# Tuning a minibinder against the acetolactate synthase small subunit

The target is the small, regulatory subunit of acetolactate synthase from an unclassified Pelagibacteraceae bacterium, or possibly one domain of it.

Target sequence: MSSSSSVYPSPINAFKQSKRSVLSVIVDNEPGILARIVGLFSGRGYNIEALNVTVVDIENNLSRITIETLGEEKVIRQIIAQLEKLVPVHSATNLAHLKESYEAEICLVKIEFDNEDQDSKILNFADIYRTRTVQKRQHIVVYEISGTSERINKFLDDLNTISGIKVELVRSGPIGLGI

Starting binder, 68 residues: HSRIIARQVDLDSVEDAEALFMKAFRAGNFKPVLQQNPPGFRVTIFASEEYEEELDRLIAEFEEEIAQ

Computed backbone of the complex, before any changes:
């Protein structure tokens, strides 16, 4: 886990000029809409880091698609313009462009440990971040953590300072709402 | 105070990923997440623990459907 090499994974600007964006897209939830949206990102070589869907209006068949991506702001703006041209799309918003927005994510973290020193350090971080214990066994603990993606990342970074533990995780990707 | 569980499925095509995503979404007790993970896709499905057997059955049914 080389921290210095992750800053420059390719010759120019892989992570330096890329910005994390969370997009909120209101759509008619029609067949094939996800494939069309994925195509807009793939066509530009961008990954969808996470995509989730919530029903926002059952009677009018409206859903909110929340998309996390890394990319240059100018290219993300172009993607938003293309999303807005899709017939099922009612609106597309980059939450970073709103005066205020709120973001939340959930993560499940499974930790395997060998001894009481590791257990104590794990418990200390779990308390600091106010995680919820899902399961505890003699050498395994599973936590649920919710909050901003940044808060979840900080918890995972702190766990990484504990030598000799093994961490497995799944995360939902963010949801977000303008205020 | 139900505990949250999750399952992950890696898929080669966007069509399969969308199919699993929508199957889980429409079932009503699950929260799917789609990720591109080149060269393929990953679908993660969250649920309350009381739906664990239903989730495993849903995934098994899906895997049978695409295997034919």
């Amino acid at each position: 886990m080389s921290s210095s090499s992750s800053v420059y994974p390719s010759p120019i600007n892989a992570f330096k000029q890329s910005k994390r964006s969370v997009l909120s897209v209101i759509v008619d939830n029609e067949p094939g809409i996800l494939a069309r949206i994925v195509g807009l990102f793939s066509g530009r070589g961008y990954n969808i880091e996470a995509l989730n869907v919530t029903v926002v209006d059952i009677e009018n068949n409206l859903s909110r698609i929340t998309i996390e991506t890394l990319g240059e702001e100018k290219v993300i703006r172009q993607i938003i313009a293309q999303l807005e041209k899709l017939v099922p799309v009612h609106s597309a918003t980059n939450l970073a462009h709103l005066k205020e927005s709120y973001e939340a994510e959930i993560c499940l973290v499974k930790i395997e440990f060998d001894n009481e020193d590791q257990d104590s350090k794990i418990l200390n971080f779990a308390d600091i971040y106010r995680t919820r214990t899902v399961q505890k066994r003699q050498h395994i603990v599973v936590y649920e953590i919710s909050g901003t993606s940044e808060r979840i990342n900080k918890f995972l970074d702190d766990l990484n300072t504990i030598s000799g533990i093994k961490v497995e995780l799944v995360r939902s990707g963010p949801i977000g709402l303008g205020i | 105070h139900s505990r949250i569980i999750a399952r992950q499925v890696d898929l080669d095509s966007v069509e399969d990923a969308e199919a699993l995503f929508m199957k889980a979404f429409r079932a009503g007790n699950f929260k799917p997440v789609l990720q591109q993970n080149p060269p393929g896709f990953r679908v993660t499905i969250f649920a309350s623990e009381e739906y664990e057997e239903e989730l495993d059955r849903l995934i098994a049914e899906f895997e049978e459907e695409i295997a034919q």

The site centers on an exposed strand edge around the target's Ile48 to Val55. Beside it is a helix carrying Leu34, Ala35 and Val38, and the site continues across a sheet surface that includes Leu108, Arg132 and Val170. The binder pairs its second strand with the exposed edge, rests its first helix against the target's helix and strand, and reaches the sheet with its first and third strands.

Every structure and binding outcome here is computed, and none has been measured. Each step modifies the best design so far, called the parent.

## 1. Leucine 34 to lysine

The binder's Leu34, in the second strand, shares backbone hydrogen bonding with target Leu51 and packs against it. With lysine here, the design is predicted to bind much more weakly, and the parent stays.

No reliable pose emerges. A likely reason is that lysine brings a charge into a hydrophobic spot where the strands pair.

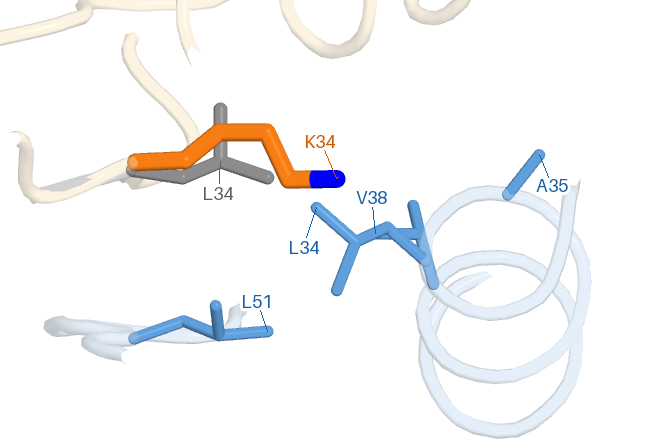
Leucine 34 to lysine, overlaid on the parent's pose, with the old side chain gray, the new one orange, and target Leu34, Ala35, Val38 and Leu51 blue. Only one of the repeated predictions is pictured each time, with dashes for its possible hydrogen bonds; a bond that most other predictions lack is treated as absent in the text.

## 2. Arginine 3 to alanine, isoleucine 4 to arginine, glutamine 35 to arginine

In the parent, Arg3 hydrogen bonds to the backbone of target Val134, Ile4 touches target Leu108, and Gln35 meets target Glu49 and Ala50. This variant is predicted to bind more weakly and is set aside.

Ala3 loses the hydrogen bond, while Arg35 adds one to the backbone of target Arg171. Arg4 forms a salt bridge with target Glu144 but sits near target Arg132. Repulsion and lost packing may outweigh the gains.

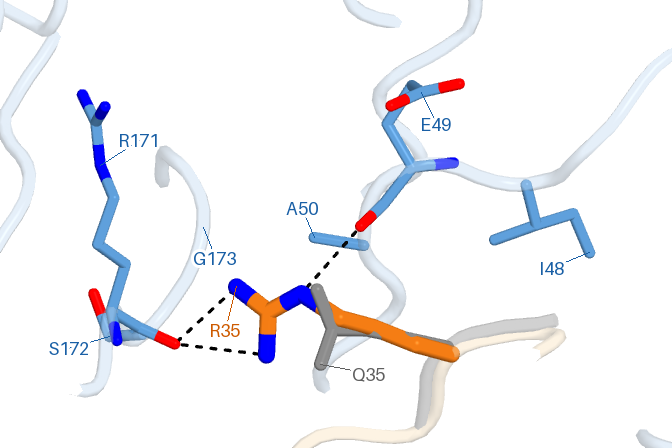
Glutamine 35 to arginine, beside target Glu49, Ala50 and Arg171.

## 3. Lysine 31 to phenylalanine

Lys31, in the binder's second strand, has no lasting contact with the target. Phenylalanine gives a design predicted to bind much more tightly, which becomes the parent.

The ring lies against target Asn52. It probably covers surface that the flexible, charged lysine leaves exposed, extending the interface along the strand.

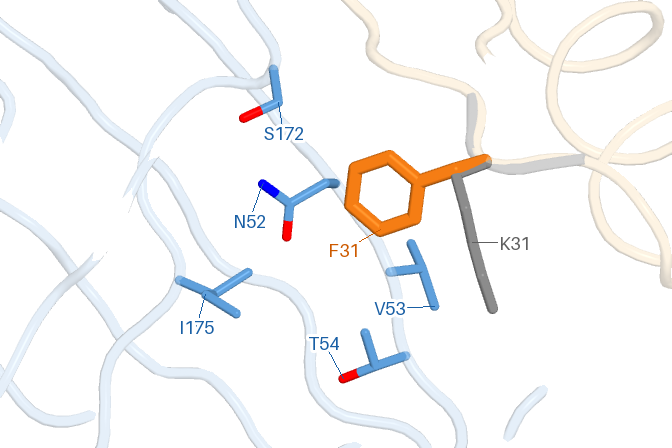
Lysine 31 to phenylalanine, near target Asn52, Thr54 and Ser172.

## 4. Glutamate 18 to isoleucine, glutamine 35 to arginine, phenylalanine 46 to methionine

Glu18, on the binder's first helix, hydrogen bonds to the target backbone from Gly32 to Ala35. Binder Gln35 bonds to the backbone of target Glu49, and third-strand Phe46 covers target Leu108 and Val170 to Ser172. Predicted binding is tighter, and all three changes carry forward.

Ile18 packs against target Leu34, Ala35 and Val38, while binder Val14 and Phe41 lose touch with that valine. Arg35 reaches target Arg171. Met46 keeps only target Ser172, which binder Phe31 now touches too. A better hydrophobic match to the target helix is plausible, but this step cannot assign the credit.

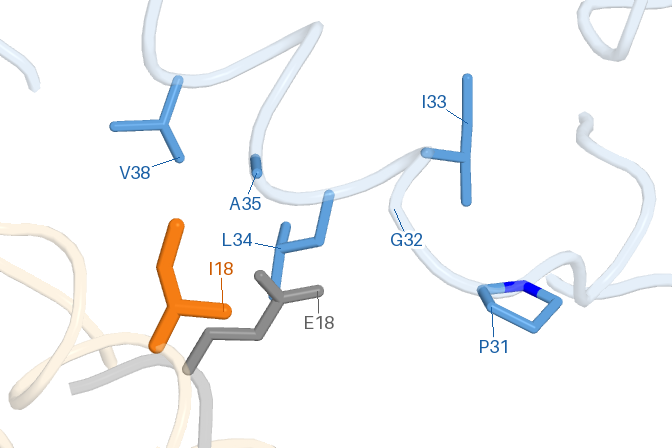
Glutamate 18 to isoleucine, with target Gly32, Leu34, Ala35 and Val38.

## 5. Histidine 1 to tyrosine

His1, at the binder's amino terminus, rests on target Arg132 and hydrogen bonds to it. Tyrosine leaves predicted binding about the same, so histidine stays.

Tyr1 makes the same contacts, suggesting that either polar ring can do this job.

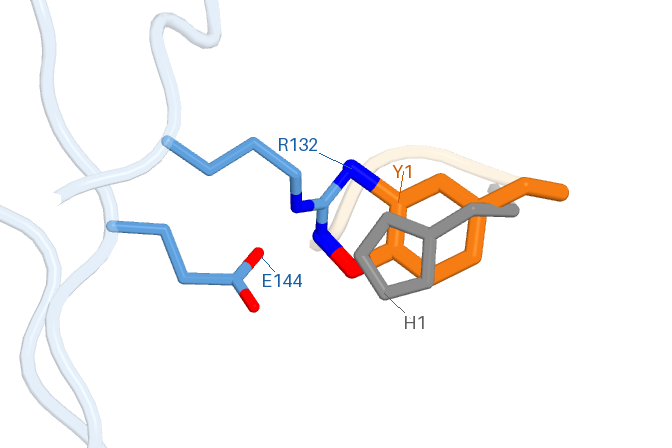
Histidine 1 to tyrosine, beside target Arg132 and Glu144.

## 6. Phenylalanine 31 to threonine, glutamine 36 to phenylalanine, methionine 46 to phenylalanine

The parent's Phe31 touches target Asn52 and Ser172, its Gln36 meets target Asn47 and Ile48, and its Met46 touches Ser172. The combination is predicted to bind far more weakly and is dropped.

Thr31 makes no stable contact. Phe36 keeps the backbone pairing with target Ile48, and Phe46 regains its broad contact with the sheet. Given step 3, losing the ring at position 31 is the leading suspect.

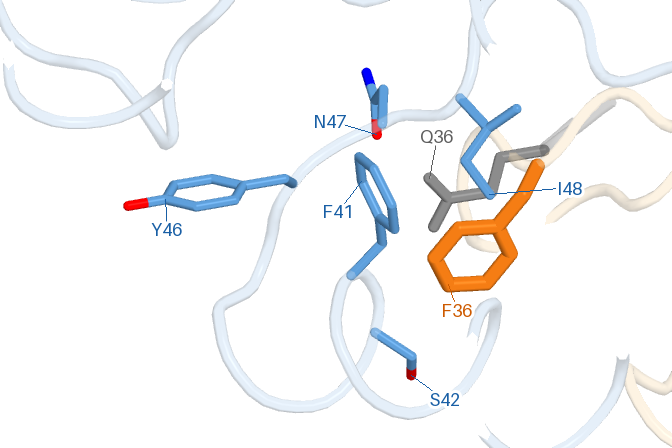
Glutamine 36 to phenylalanine, near target Ser42, Asn47 and Ile48.

## 7. Isoleucine 4 to threonine, alanine 6 to valine, arginine 35 to lysine

On the binder's first strand, Ile4 and Ala6 touch target Leu108 and Val170, respectively. Binder Arg35 bonds to the backbones of target Glu49 and Arg171. Predicted binding weakens sharply, and the parent is kept.

The complex is too uncertain for contacts to explain why. Threonine may be too polar, or valine too bulky, but neither is tested alone.

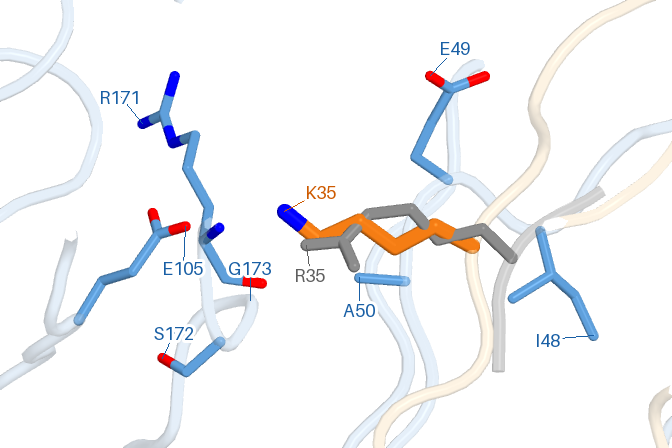
Arginine 35 to lysine, with target Glu49, Glu105 and Arg171.

## 8. Alanine 6 to isoleucine, phenylalanine 21 to tyrosine, glutamine 36 to tyrosine

Binder Ala6 touches target Val170, and binder Gln36 pairs with target Ile48. From the first helix, Phe21 nestles among target Leu34, Leu51, Asn52 and Val53. The result is expected to bind much more weakly and is discarded.

There is no dependable pose to inspect. Burying a hydroxyl at position 21 could be costly, as could crowding at position 6.

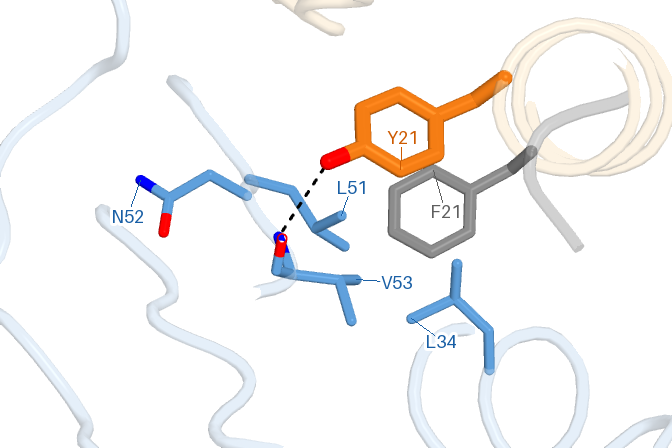
Phenylalanine 21 to tyrosine, among target Leu34, Leu51, Asn52 and Val53.

## 9. Phenylalanine 21 to leucine, leucine 34 to tyrosine, glutamine 36 to tryptophan

The binder's Phe21 and Leu34 both press on target Leu51, while its Gln36 lies along target Asn47 and Ile48. Much weaker binding is predicted, so none of these changes is kept.

The binder shifts. Leu21 retains only target Leu51, Tyr34 touches target Ile48 as well as Leu51, and Trp36 pairs with target Glu49 instead of Ile48. Contacts appear elsewhere, but packing on target Ala35, Arg132 and Val134 disappears. Larger strand residues and a smaller helix residue may together disturb the fit.

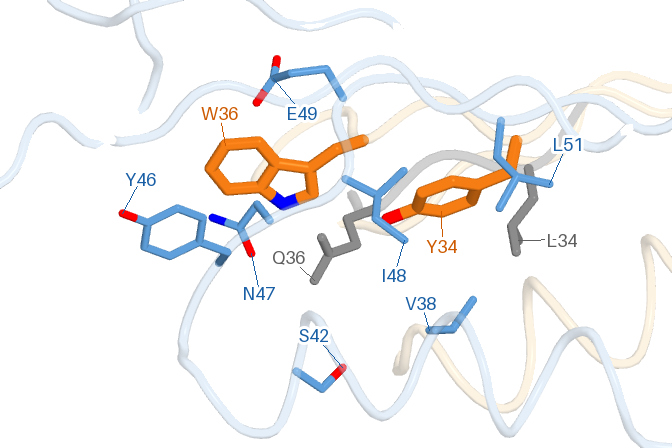
Glutamine 36 to tryptophan and leucine 34 to tyrosine, with target Ile48, Glu49 and Leu51.

## 10. Histidine 1 to methionine, phenylalanine 31 to asparagine, glutamate 50 to aspartate

In the parent, His1 contacts target Arg132, Phe31 covers target Asn52 and Ser172, and the loop residue Glu50 has no regular partner. This design is predicted to bind far more weakly, leaving the parent in place.

Met1 only grazes Arg132, and neither Asn31 nor Asp50 holds a contact. As in step 6, the missing ring is the likeliest cause, though it is not isolated.

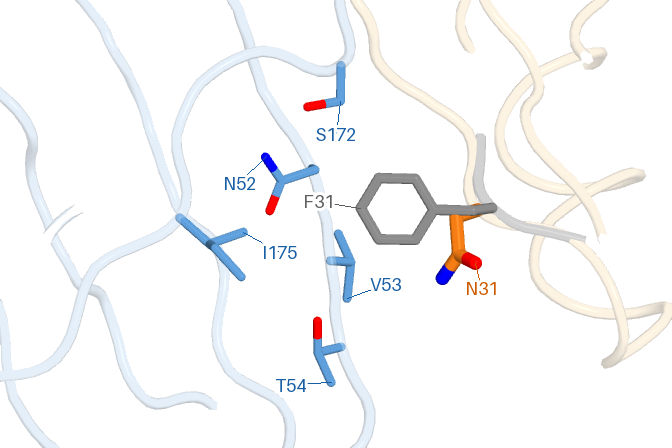
Phenylalanine 31 to asparagine, near target Asn52, Thr54 and Ser172.

## 11. Arginine 3 to glutamate, methionine 22 to tyrosine, phenylalanine 31 to leucine

Binder Arg3 rests on target Val134, Met22 on target Leu34, and Phe31 on target Asn52 and Ser172. The changes weaken predicted binding and are not adopted.

Glu3 forms a salt bridge with target Arg132, against which binder His1 no longer packs. Tyr22 keeps the methionine's contact, while Leu31 just brushes Ser172. Leucine may replace the ring only in part, although the other changes blur the comparison.

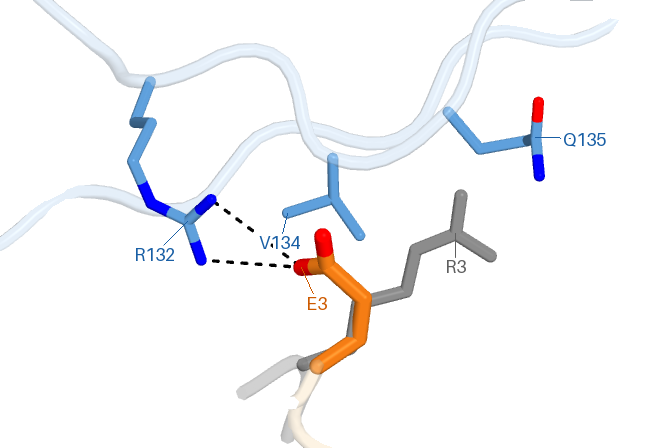
Arginine 3 to glutamate, beside target Arg132, Val134 and Gln135.

## 12. Histidine 1 to glutamine, isoleucine 4 to leucine, arginine 35 to alanine

The parent's His1 bonds to target Arg132, Ile4 touches target Leu108, and Arg35 links target Glu49 and Arg171. The variant is predicted to bind about as tightly as the parent, which stays.

Gln1 and Ala35 make only glancing contact, while Leu4 reaches target Ile106 and Leu108, and binder Met46 also meets Leu108. Either the lost hydrogen bonds matter little or the added packing offsets them.

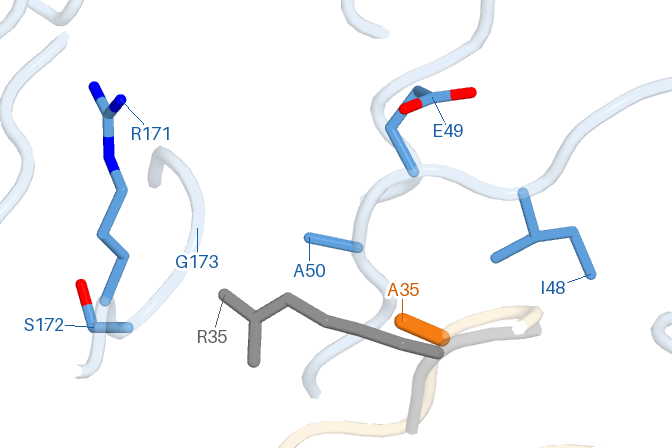
Arginine 35 to alanine, with target Glu49, Ala50 and Arg171.

## 13. Glutamine 8 to serine

Gln8, on the binder's first strand, leans on target Val170. Predicted binding hardly moves with serine, and glutamine is retained.

The shorter side chain loses the contact, which therefore seems to contribute little.

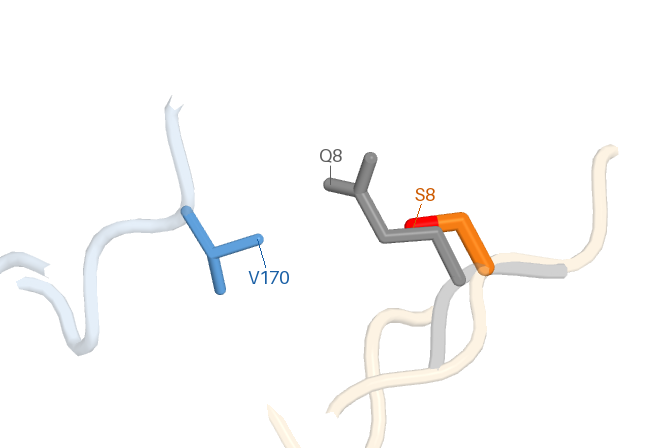
Glutamine 8 to serine, near target Val170.

## 14. Valine 33 to tyrosine

Val33, in the binder's second strand, fits against target Ala50 and Ser172. The tyrosine variant is predicted to bind much more weakly and is rejected.

It cannot be placed with confidence. The space beside these small target residues probably admits valine but not a large ring.

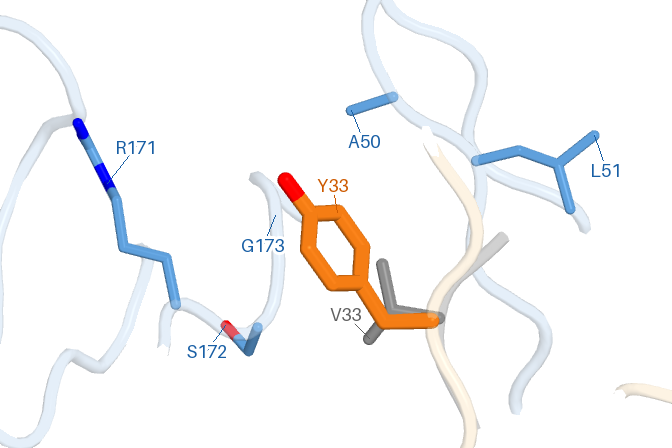
Valine 33 to tyrosine, with target Ala50, Ser172 and Gly173.

## 15. Arginine 3 to leucine, valine 33 to arginine, threonine 44 to tyrosine

Binder Arg3 touches target Val134, Val33 meets target Ala50 and Ser172, and third-strand Thr44 touches target Val170. The prediction is for far weaker binding, so the parent stands.

No trustworthy pose is found. Crowding at position 33 would agree with step 14, here with a charge added, but the other changes may contribute.

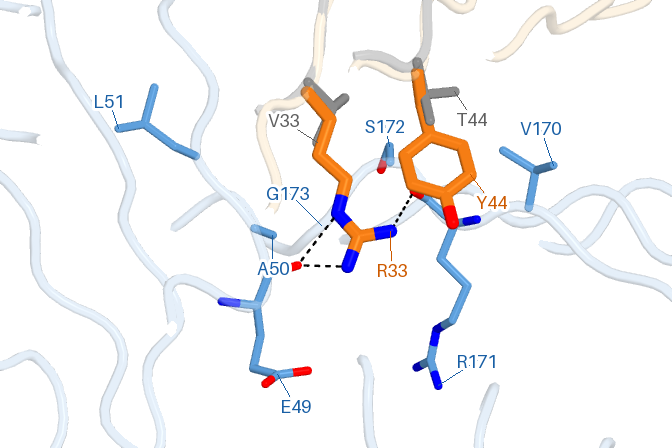
Valine 33 to arginine and threonine 44 to tyrosine, near target Ala50, Val170 and Ser172.

## 16. Arginine 35 to glutamine

Binder Arg35 hydrogen bonds to the backbones of target Glu49 and Arg171. Restoring the original glutamine leaves predicted binding essentially level, and arginine remains.

Gln35 keeps only the bond to Glu49, while binder Gln36 gains one to target Ser42. This suggests that the gain in step 4 comes mainly from position 18, position 46 or both.

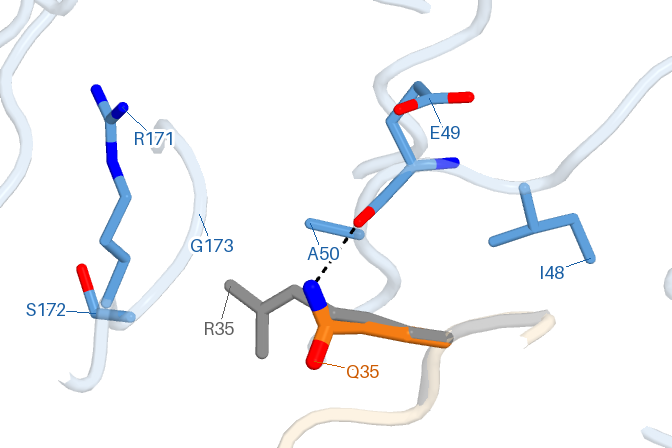
Arginine 35 to glutamine, beside target Glu49, Ala50 and Arg171.

## 17. Glutamine 36 to phenylalanine

Binder Gln36 touches target Asn47 and Ile48, bonding to the latter's backbone through both its main chain and its side chain. With phenylalanine, predicted binding is little changed, and the parent is kept.

Phe36 preserves the backbone pairing and packs against target Ser42 and Ile48, perhaps making up for the lost side-chain bond. Its tolerance here strengthens the case that position 31 drives the loss in step 6.

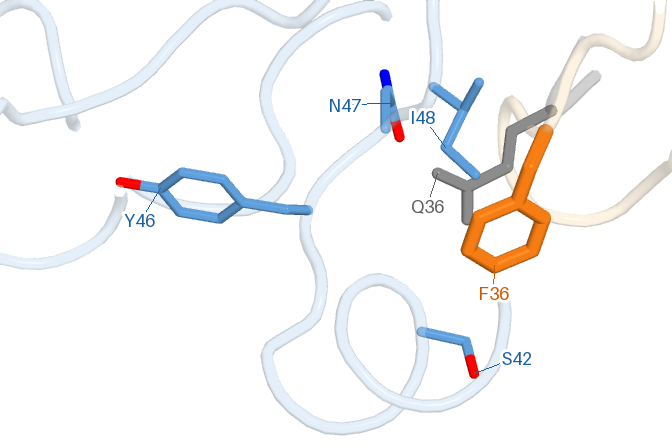
Glutamine 36 to phenylalanine, with target Ser42, Tyr46, Asn47 and Ile48.

## The resulting design

The best design is the one from step 4, predicted to bind much more tightly than the start, with a confidently modelled interface. It carries glutamate 18 to isoleucine, lysine 31 to phenylalanine, glutamine 35 to arginine and phenylalanine 46 to methionine.

Final sequence: HSRIIARQVDLDSVEDAIALFMKAFRAGNFFPVLRQNPPGFRVTIMASEEYEEELDRLIAEFEEEIAQ

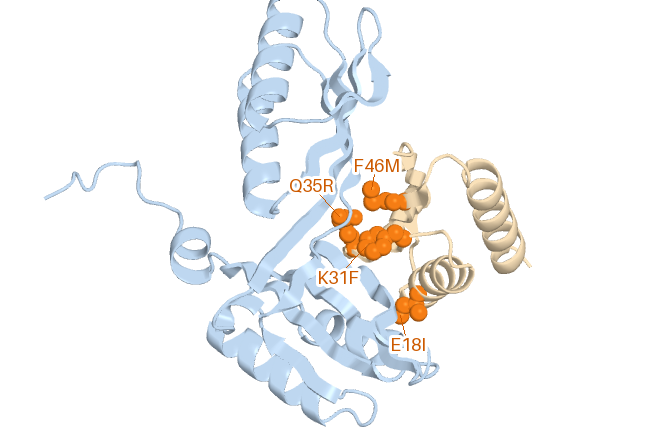
The final complex, with the target pale blue, the binder pale orange and side chains that differ from the start as orange spheres.

## What this target wants from a binder

The predictions favor a binder strand paired with target Ile48 and Leu51 and lined with well-fitted hydrophobic side chains. The clearest preferences are phenylalanine at binder position 31 over target Asn52 and Ser172, compact valine at 33 beside target Ala50, and leucine at 34 against target Leu51.

On the binder's helix, Ile18 and Phe21 cover the hydrophobic patch around target Leu34, though their support comes only from combined changes. The same caution applies to keeping position 4 aliphatic and position 6 small. Binder positions 1, 8, 35 and 36 each accept an alternative without predicted gain.

The predictions argue against a charge at 34, bulk at 33, and smaller or polar residues at 31. No variant with a new salt bridge improves on its parent, so close nonpolar packing around the paired strands appears to be the better priority.